# Tuning a minibinder against a HIT domain protein

The target is a HIT domain-containing protein from Pseudomonadota, and the binder is a 91-residue miniprotein.

Target sequence: MTEYHLDERLARDSDLVTKIGLCELRLMKDGRWPWLVLIPQRGGISEVFELTPLDQTMLTFETALVGEALKRATGATKINVAAIGNIVRQLHVHVIARNEGDPNWPGPVWGFGSAEIRDDEERASLAAKLVEALKS

Starting design: SRREKFRKLLAAAANGASELEIIELLGEMLDLSEEKIEKLRKARRMKGGRKKRHFQALINYVNLAASQPGLTEKEEDHAMEKIEYMVSVIT

In silico complex, binder last:
């Protein structure tokens, strides 16, 4: 049985917001969009179908819970959800707030430009808003 | 024990227990206060909204767990933890 360990690249590129039921919730440092990742706290998992049916159901629930909280916290036009991760193989689900006129709108965030790091205070403020939105 | 009450909950769900019966068994398994049990009953009665959706998700999860053949004790532990978390989101 493989112990859960957060990939070093995810740890480097994001801040911990909170741990929820199945997932660790993190905020990406790239500030071009309010960009969350959910990482199921299960070792050795690369693909959704490697999770048990119970954990797959829980991941869906938490993706929706977090997506709704993110939309409330940011006033986003849309929430994008994706599990794209060719380089970081550890299963992680992106939950991204999108607004008309944001960078690369209406295209996806992947492959567009370079990361623009949100400053520490702004990241902490957004993380706190998200924690409050998850409570309500 | 909590595991014995969990197995009782799953057996009841597998045999078609009502949502109200499931709430009572969740109360036993998690040692919920009457106030929290009533919050689950209230969420059940709601016609829509976030608490209703979370309640529906909880019931779906319990029913899914009841349909799984041969859960190991580790898998049971994980399911109990997730049920407890889902209840906490509602209550």

The binder starts with its fourth and fifth helices against a largely hydrophobic stretch of target helix bearing Leu54, Met58 and Phe61. The target's charged Arg42, Glu68 and Arg72 lie around the edges.

All structures and outcomes here are computed, without experimental confirmation. Each design modifies the incumbent, the best design so far, and its substitutions are kept only if it does better.

## R50K

What is the expected binding outcome of R50K? Probably diminished binding. In helix 4, lysine keeps arginine's hydrogen bond to the backbone of target Ser136 and its like charge near target Arg72, but stops leaning on target Glu68. It may pay the same electrostatic price for less contact.

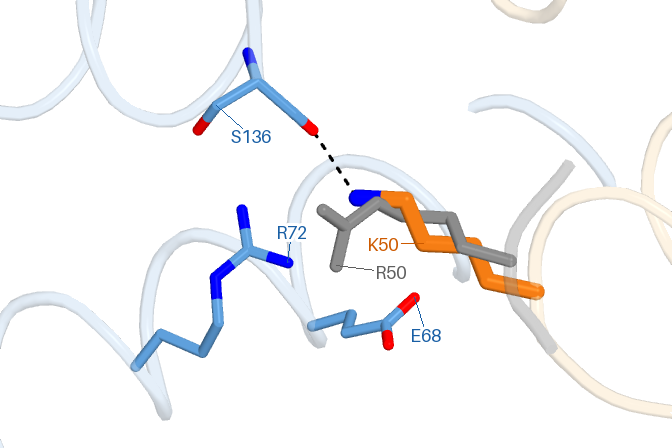
R50K near target Glu68, Arg72 and Ser136, with the old side chain gray, the new one orange and target residues blue. Here and below, any dashes link polar atoms that lie close in one sampled model; some don't hold up in repeat predictions, and the text doesn't count them.

## R53Q+A79G

Would R53Q+A79G help or hurt the predicted interaction? Hurt, badly: the binder has no reliable placement. Glutamine cannot reproduce Arg53's salt bridge to target Glu68. Ala79 only grazed target Leu54, but glycine could loosen helix 5, so either substitution may be responsible.

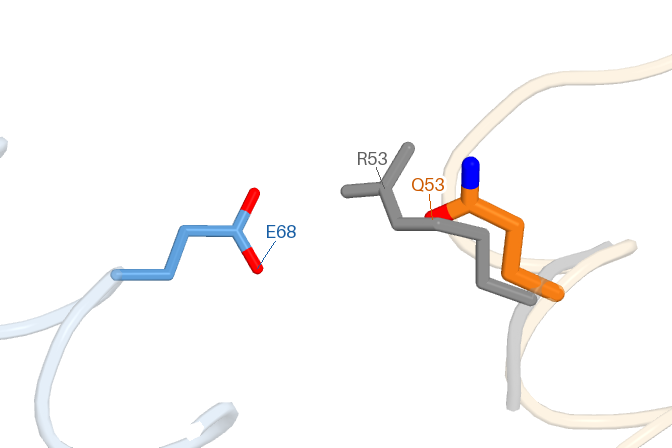
R53Q beside target Glu68.

## L64M+K74R

What happens to modelled affinity with L64M+K74R? It falls. Leu64 touched target Pro53 and Leu54, whereas methionine keeps only Leu54. Arg74 meets target Met1 as lysine did, and binder Tyr85 gains target Phe61 and Glu62. Branched leucine may fit better, though the substitutions cannot be separated.

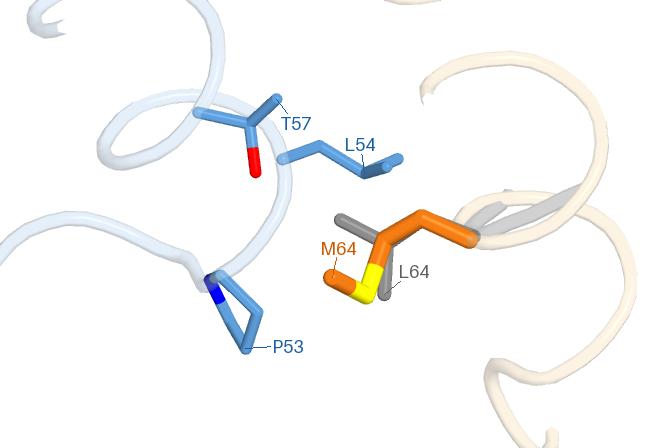
L64M with target Pro53, Leu54 and Thr57.

## Q68E+V89I

True or false: Q68E+V89I is predicted to favor binding. False; it strongly disfavors it, leaving the complex uncertain. The loop residue Gln68 rested on target Leu54, perhaps a poor neighbor for a negative charge. Val89 brushed target Phe61 and Leu65, where isoleucine adds bulk.

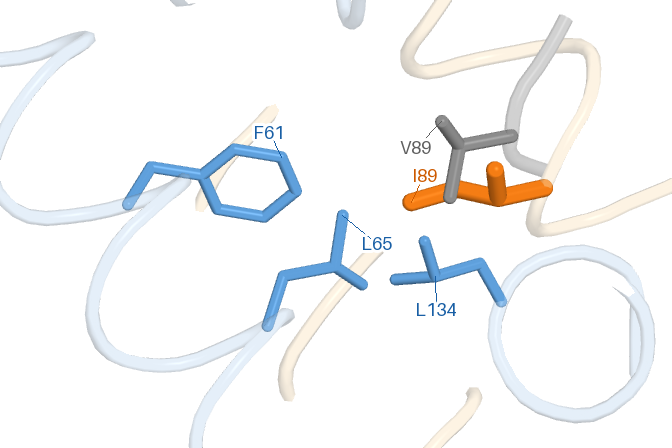
V89I with target Phe61, Leu65 and Leu134.

## Q68A+H78K

Is Q68A+H78K expected to enhance or reduce affinity? To reduce it sharply, with no dependable docking. Alanine removes most of the side chain that covered target Leu54. Lysine replaces a histidine lying against target Arg42, which could create repulsion.

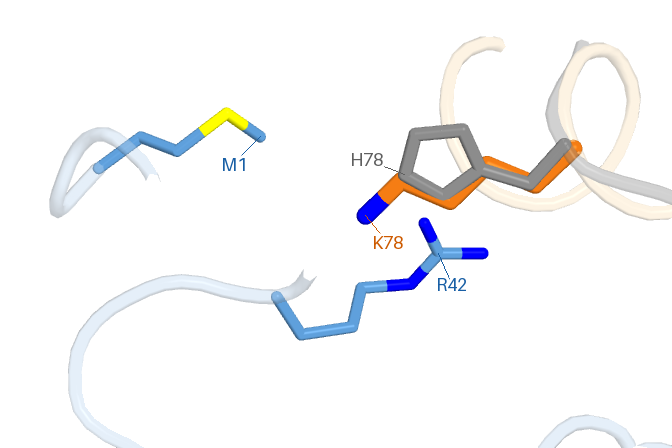
H78K with target Met1 and Arg42.

## H78N+M86F

Will H78N+M86F let the binder engage more strongly? No, less strongly, according to the prediction. Asn78 scarcely reaches target Arg42, which histidine lay against. Phe86 keeps methionine's contacts with target Met58 and Phe61, and binder Arg50 gains contact around target Leu134 and Ser136. These shifts do not clearly explain the decline.

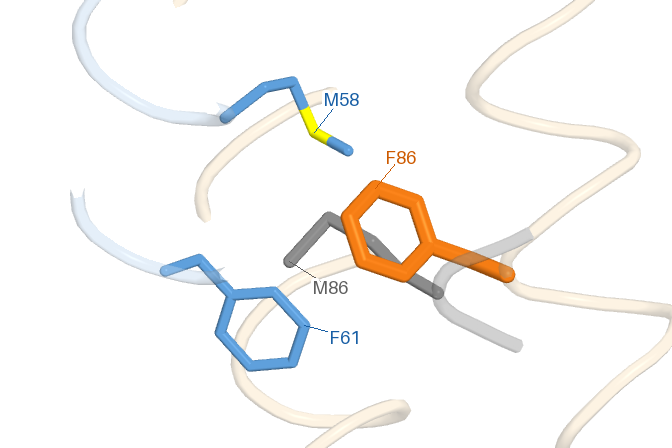
M86F against target Met58 and Phe61.

## H54W+Y61F

How is binding expected to respond to H54W+Y61F? It probably drops steeply, as no convincing complex forms. In helix 4, His54 sat against target Phe61, while Tyr61 spanned target Leu54, Thr57 and Met58. Tryptophan may be too bulky, or the tyrosine hydroxyl may matter.

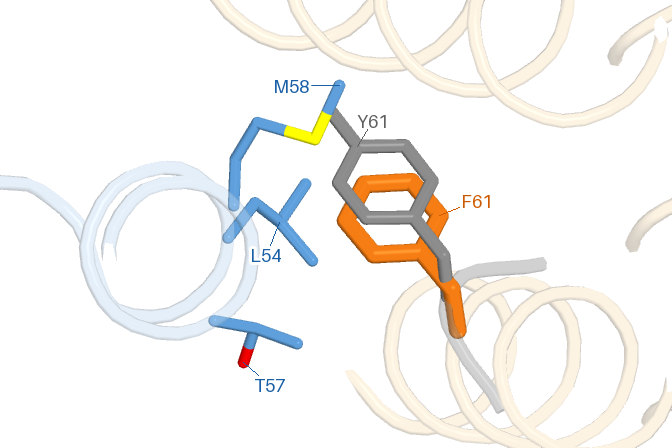
Y61F with target Leu54, Thr57 and Met58.

## Y85F

Would Y85F help or hurt in the model? Help, and it becomes the incumbent. The ring in helix 5 keeps target Ile20 and Gly21 but trades Met58 for Glu62 and Leu65. Without a hydroxyl to bury, it plausibly settles more easily into this mostly nonpolar site.

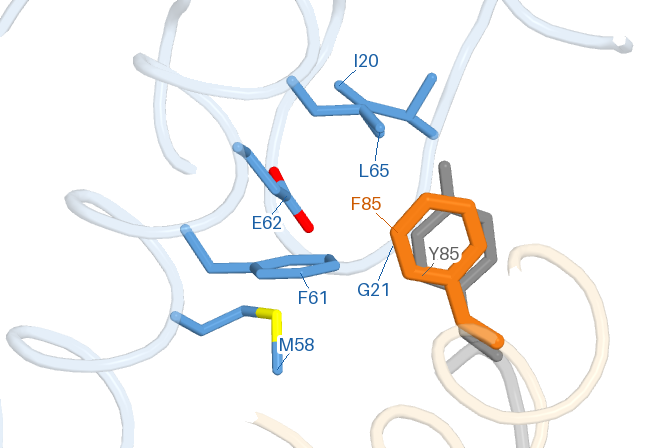
Y85F among target Ile20, Gly21, Met58, Phe61, Glu62 and Leu65.

## Y61L+F85N

What does Y61L+F85N do to predicted affinity? Affinity plunges, and the binding geometry becomes unclear. Both rings go: Tyr61 from target Leu54 and Met58, and Phe85 from its site between target Ile20 and Leu65. Leucine and polar asparagine probably cover too little hydrophobic surface.

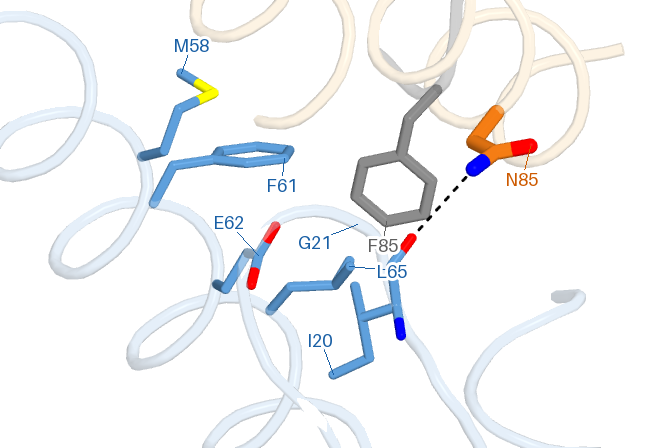
F85N among target Ile20, Gly21, Met58, Phe61, Glu62 and Leu65.

## A57K+Y61Q

True or false: A57K+Y61Q should favor binding in the model. False; it does far worse, with no trustworthy arrangement. Little Ala57 sat against target Phe61, where a long, charged lysine may not fit. Glutamine also removes the aromatic cover over target Leu54 and Met58.

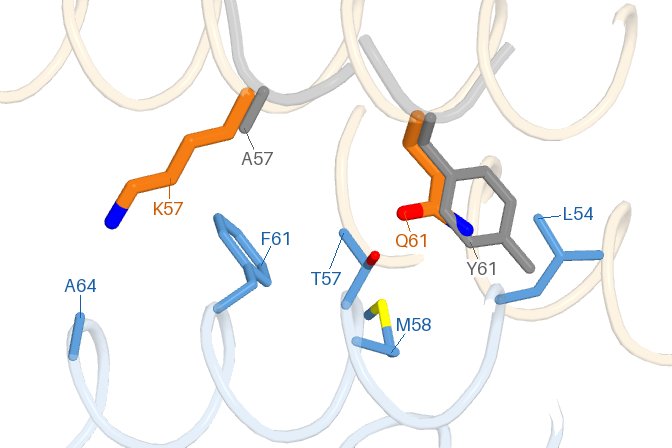
A57K+Y61Q with target Leu54, Thr57, Met58, Phe61 and Ala64.

## R53Y+A65R

Is R53Y+A65R expected to be enhancing or reducing? Strongly reducing, and the binder's position is unresolved. Tyrosine gives up Arg53's salt bridge with target Glu68. Arginine puts bulk and charge where Ala65 met target Leu54. Either could be costly.

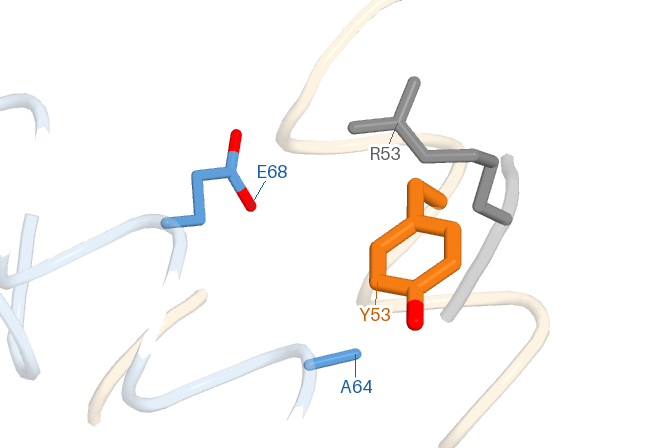
R53Y near target Ala64 and Glu68.

## A65N

Is A65N predicted to strengthen engagement? No, it weakens it greatly, and no credible complex emerges. This lone substitution replaces the methyl group against target Leu54 with a larger, polar amide. The spot appears to need something small and nonpolar.

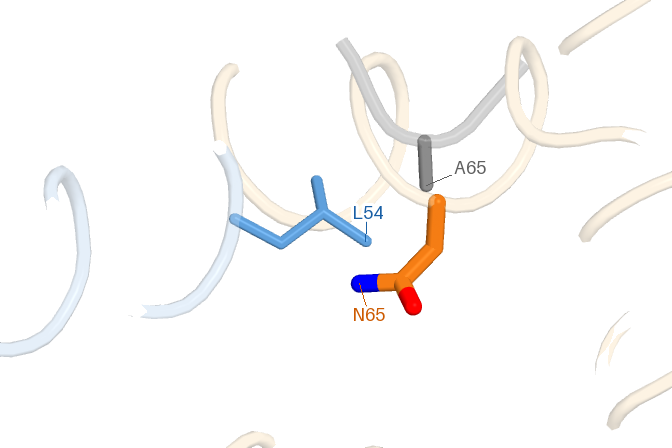
A65N beside target Leu54.

## R44M+H54R

What binding outcome is expected from R44M+H54R? Probably much improved binding, making this the incumbent. Position 44, in helix 3, has no consistent target contact before or after. Arg54 keeps histidine's contact with target Phe61, adds Leu65, hydrogen-bonds to the Ser136 backbone and takes over the Glu68 salt bridge from binder Arg53. Binder Phe85 also reaches target Met58.

Arginine's long stem and charged tip seem suited to this hydrophobic-to-polar boundary, despite nearby target Arg72, though Met44 may contribute too.

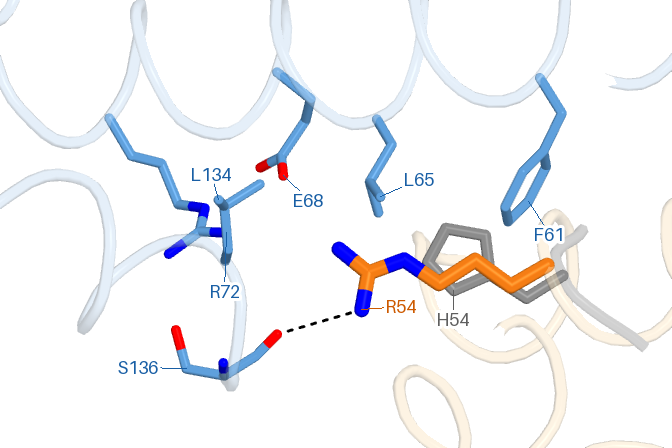
H54R with target Phe61, Leu65, Glu68, Arg72, Leu134 and Ser136.

## R54I

Does R54I help or hurt the modelled interaction? It hurts greatly. Isoleucine retains only target Phe61, and binder Val89 loses target Phe61 and Leu65. Binder Arg50 and Arg53 now pair with target Glu68, apparently without compensating for Arg54's reach and polar bonds.

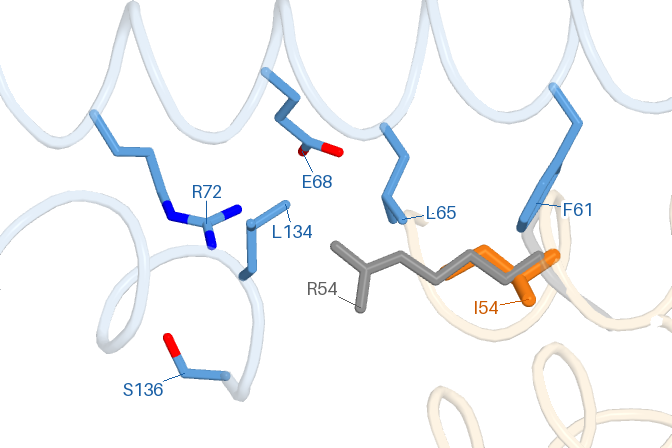
R54I with target Phe61, Leu65, Glu68, Arg72, Leu134 and Ser136.

## R50K with Arg54 present

What happens to computed affinity with R50K in this background? It falls. Lysine keeps target Glu68 and the Ser136 hydrogen bond, and binder Arg53 regains its salt bridge. But arginine's close contact with target Arg72 disappears while the like charge remains, possibly a poor trade.

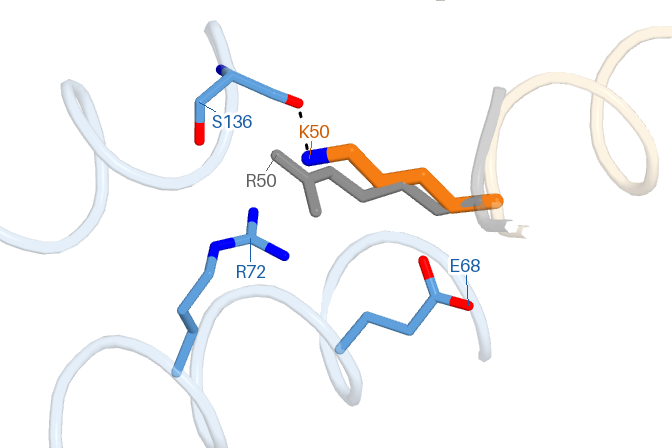
R50K near target Glu68, Arg72 and Ser136.

## R54Q

True or false: R54Q is expected to favor binding. False; it disfavors it. Glutamine keeps target Phe61 but loses Leu65, the Glu68 salt bridge and the Ser136 hydrogen bond. Binder Arg53 picks up Glu68 again, yet a shorter, neutral side chain seems unable to do Arg54's job.

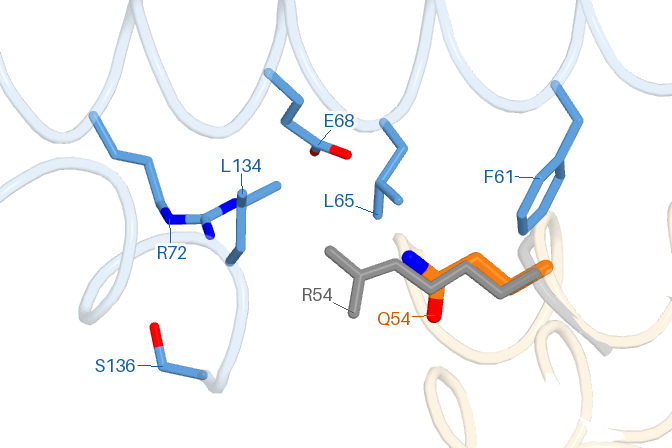
R54Q with target Phe61, Leu65, Glu68, Arg72, Leu134 and Ser136.

## H78N+K82A

Should H78N+K82A enhance or reduce predicted affinity? Enhance it, and the pair joins the incumbent. Asn78 still touches target Arg42, without histidine's hydrogen bond. Ala82 keeps target Met58, gives up Gly21 and Leu22, and removes a positive charge near Arg42. Relief of repulsion is a plausible explanation, although neither substitution is tested alone.

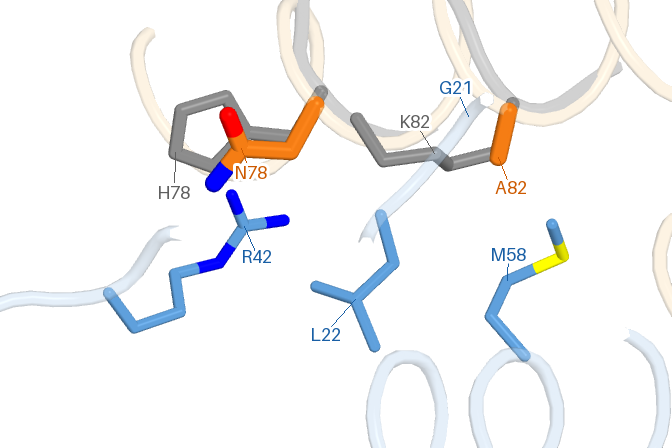
H78N+K82A with target Gly21, Leu22, Arg42 and Met58.

## R50A

Will R50A strengthen the modelled engagement? No, it stays about as strong, so Arg50 remains. Alanine only skims target Glu68, shedding the Ser136 hydrogen bond and both the contact and like charge at Arg72. Binder Arg53 recovers its salt bridge. These changes may cancel, whereas lysine retained the repulsion.

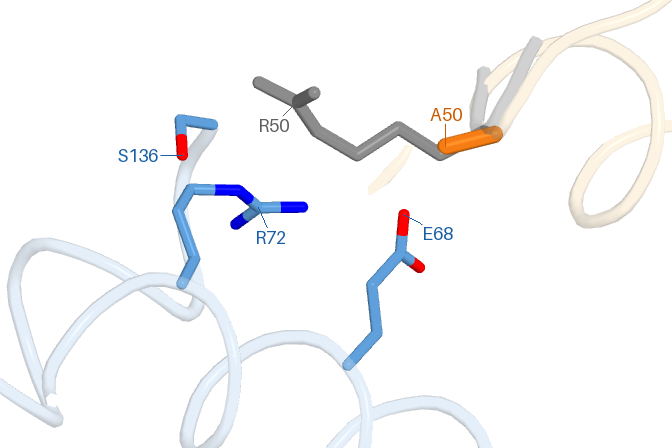
R50A near target Glu68, Arg72 and Ser136.

## The design with R44M+H54R+H78N+K82A+Y85F

The best design has a confidently modelled interface and is predicted to bind far better than the start.

Final sequence: SRREKFRKLLAAAANGASELEIIELLGEMLDLSEEKIEKLRKAMRMKGGRKKRRFQALINYVNLAASQPGLTEKEEDNAMEAIEFMVSVIT

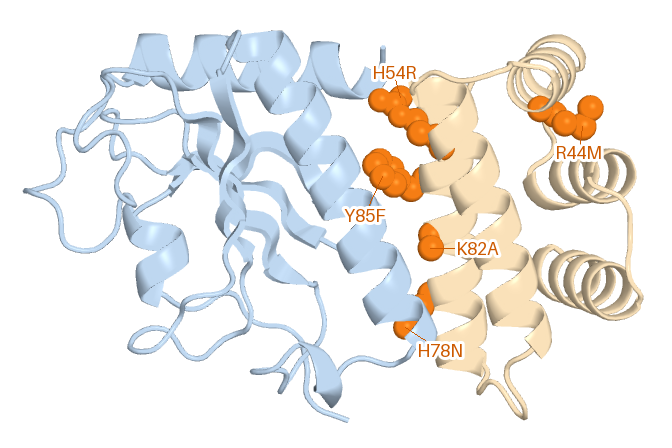
The final complex, with the target pale blue, the binder pale orange and side chains that differ from the start as orange spheres.

## What this target wants

The predictions favor nonpolar cover over the target's Leu54, Met58, Phe61 and Leu65. On the binder, that means phenylalanine at 85 and a small alanine at 65. Ala57, Tyr61, Leu64, Gln68, Met86 and Val89 also seem worth keeping, though they were changed only in pairs.

At the charged edges, the predictions favor arginine at binder position 54, reaching across target Phe61 and Leu65 to Glu68 and Ser136. Near target Arg42, they favor neutral Asn78 and Ala82 together. Binder position 50 accepts arginine or alanine in the final design.

They disfavor lysine at binder position 50, isoleucine or glutamine at 54, and asparagine at 65. More tentatively, they warn against losing the interface's aromatic rings or pushing bulk and charge into its hydrophobic center.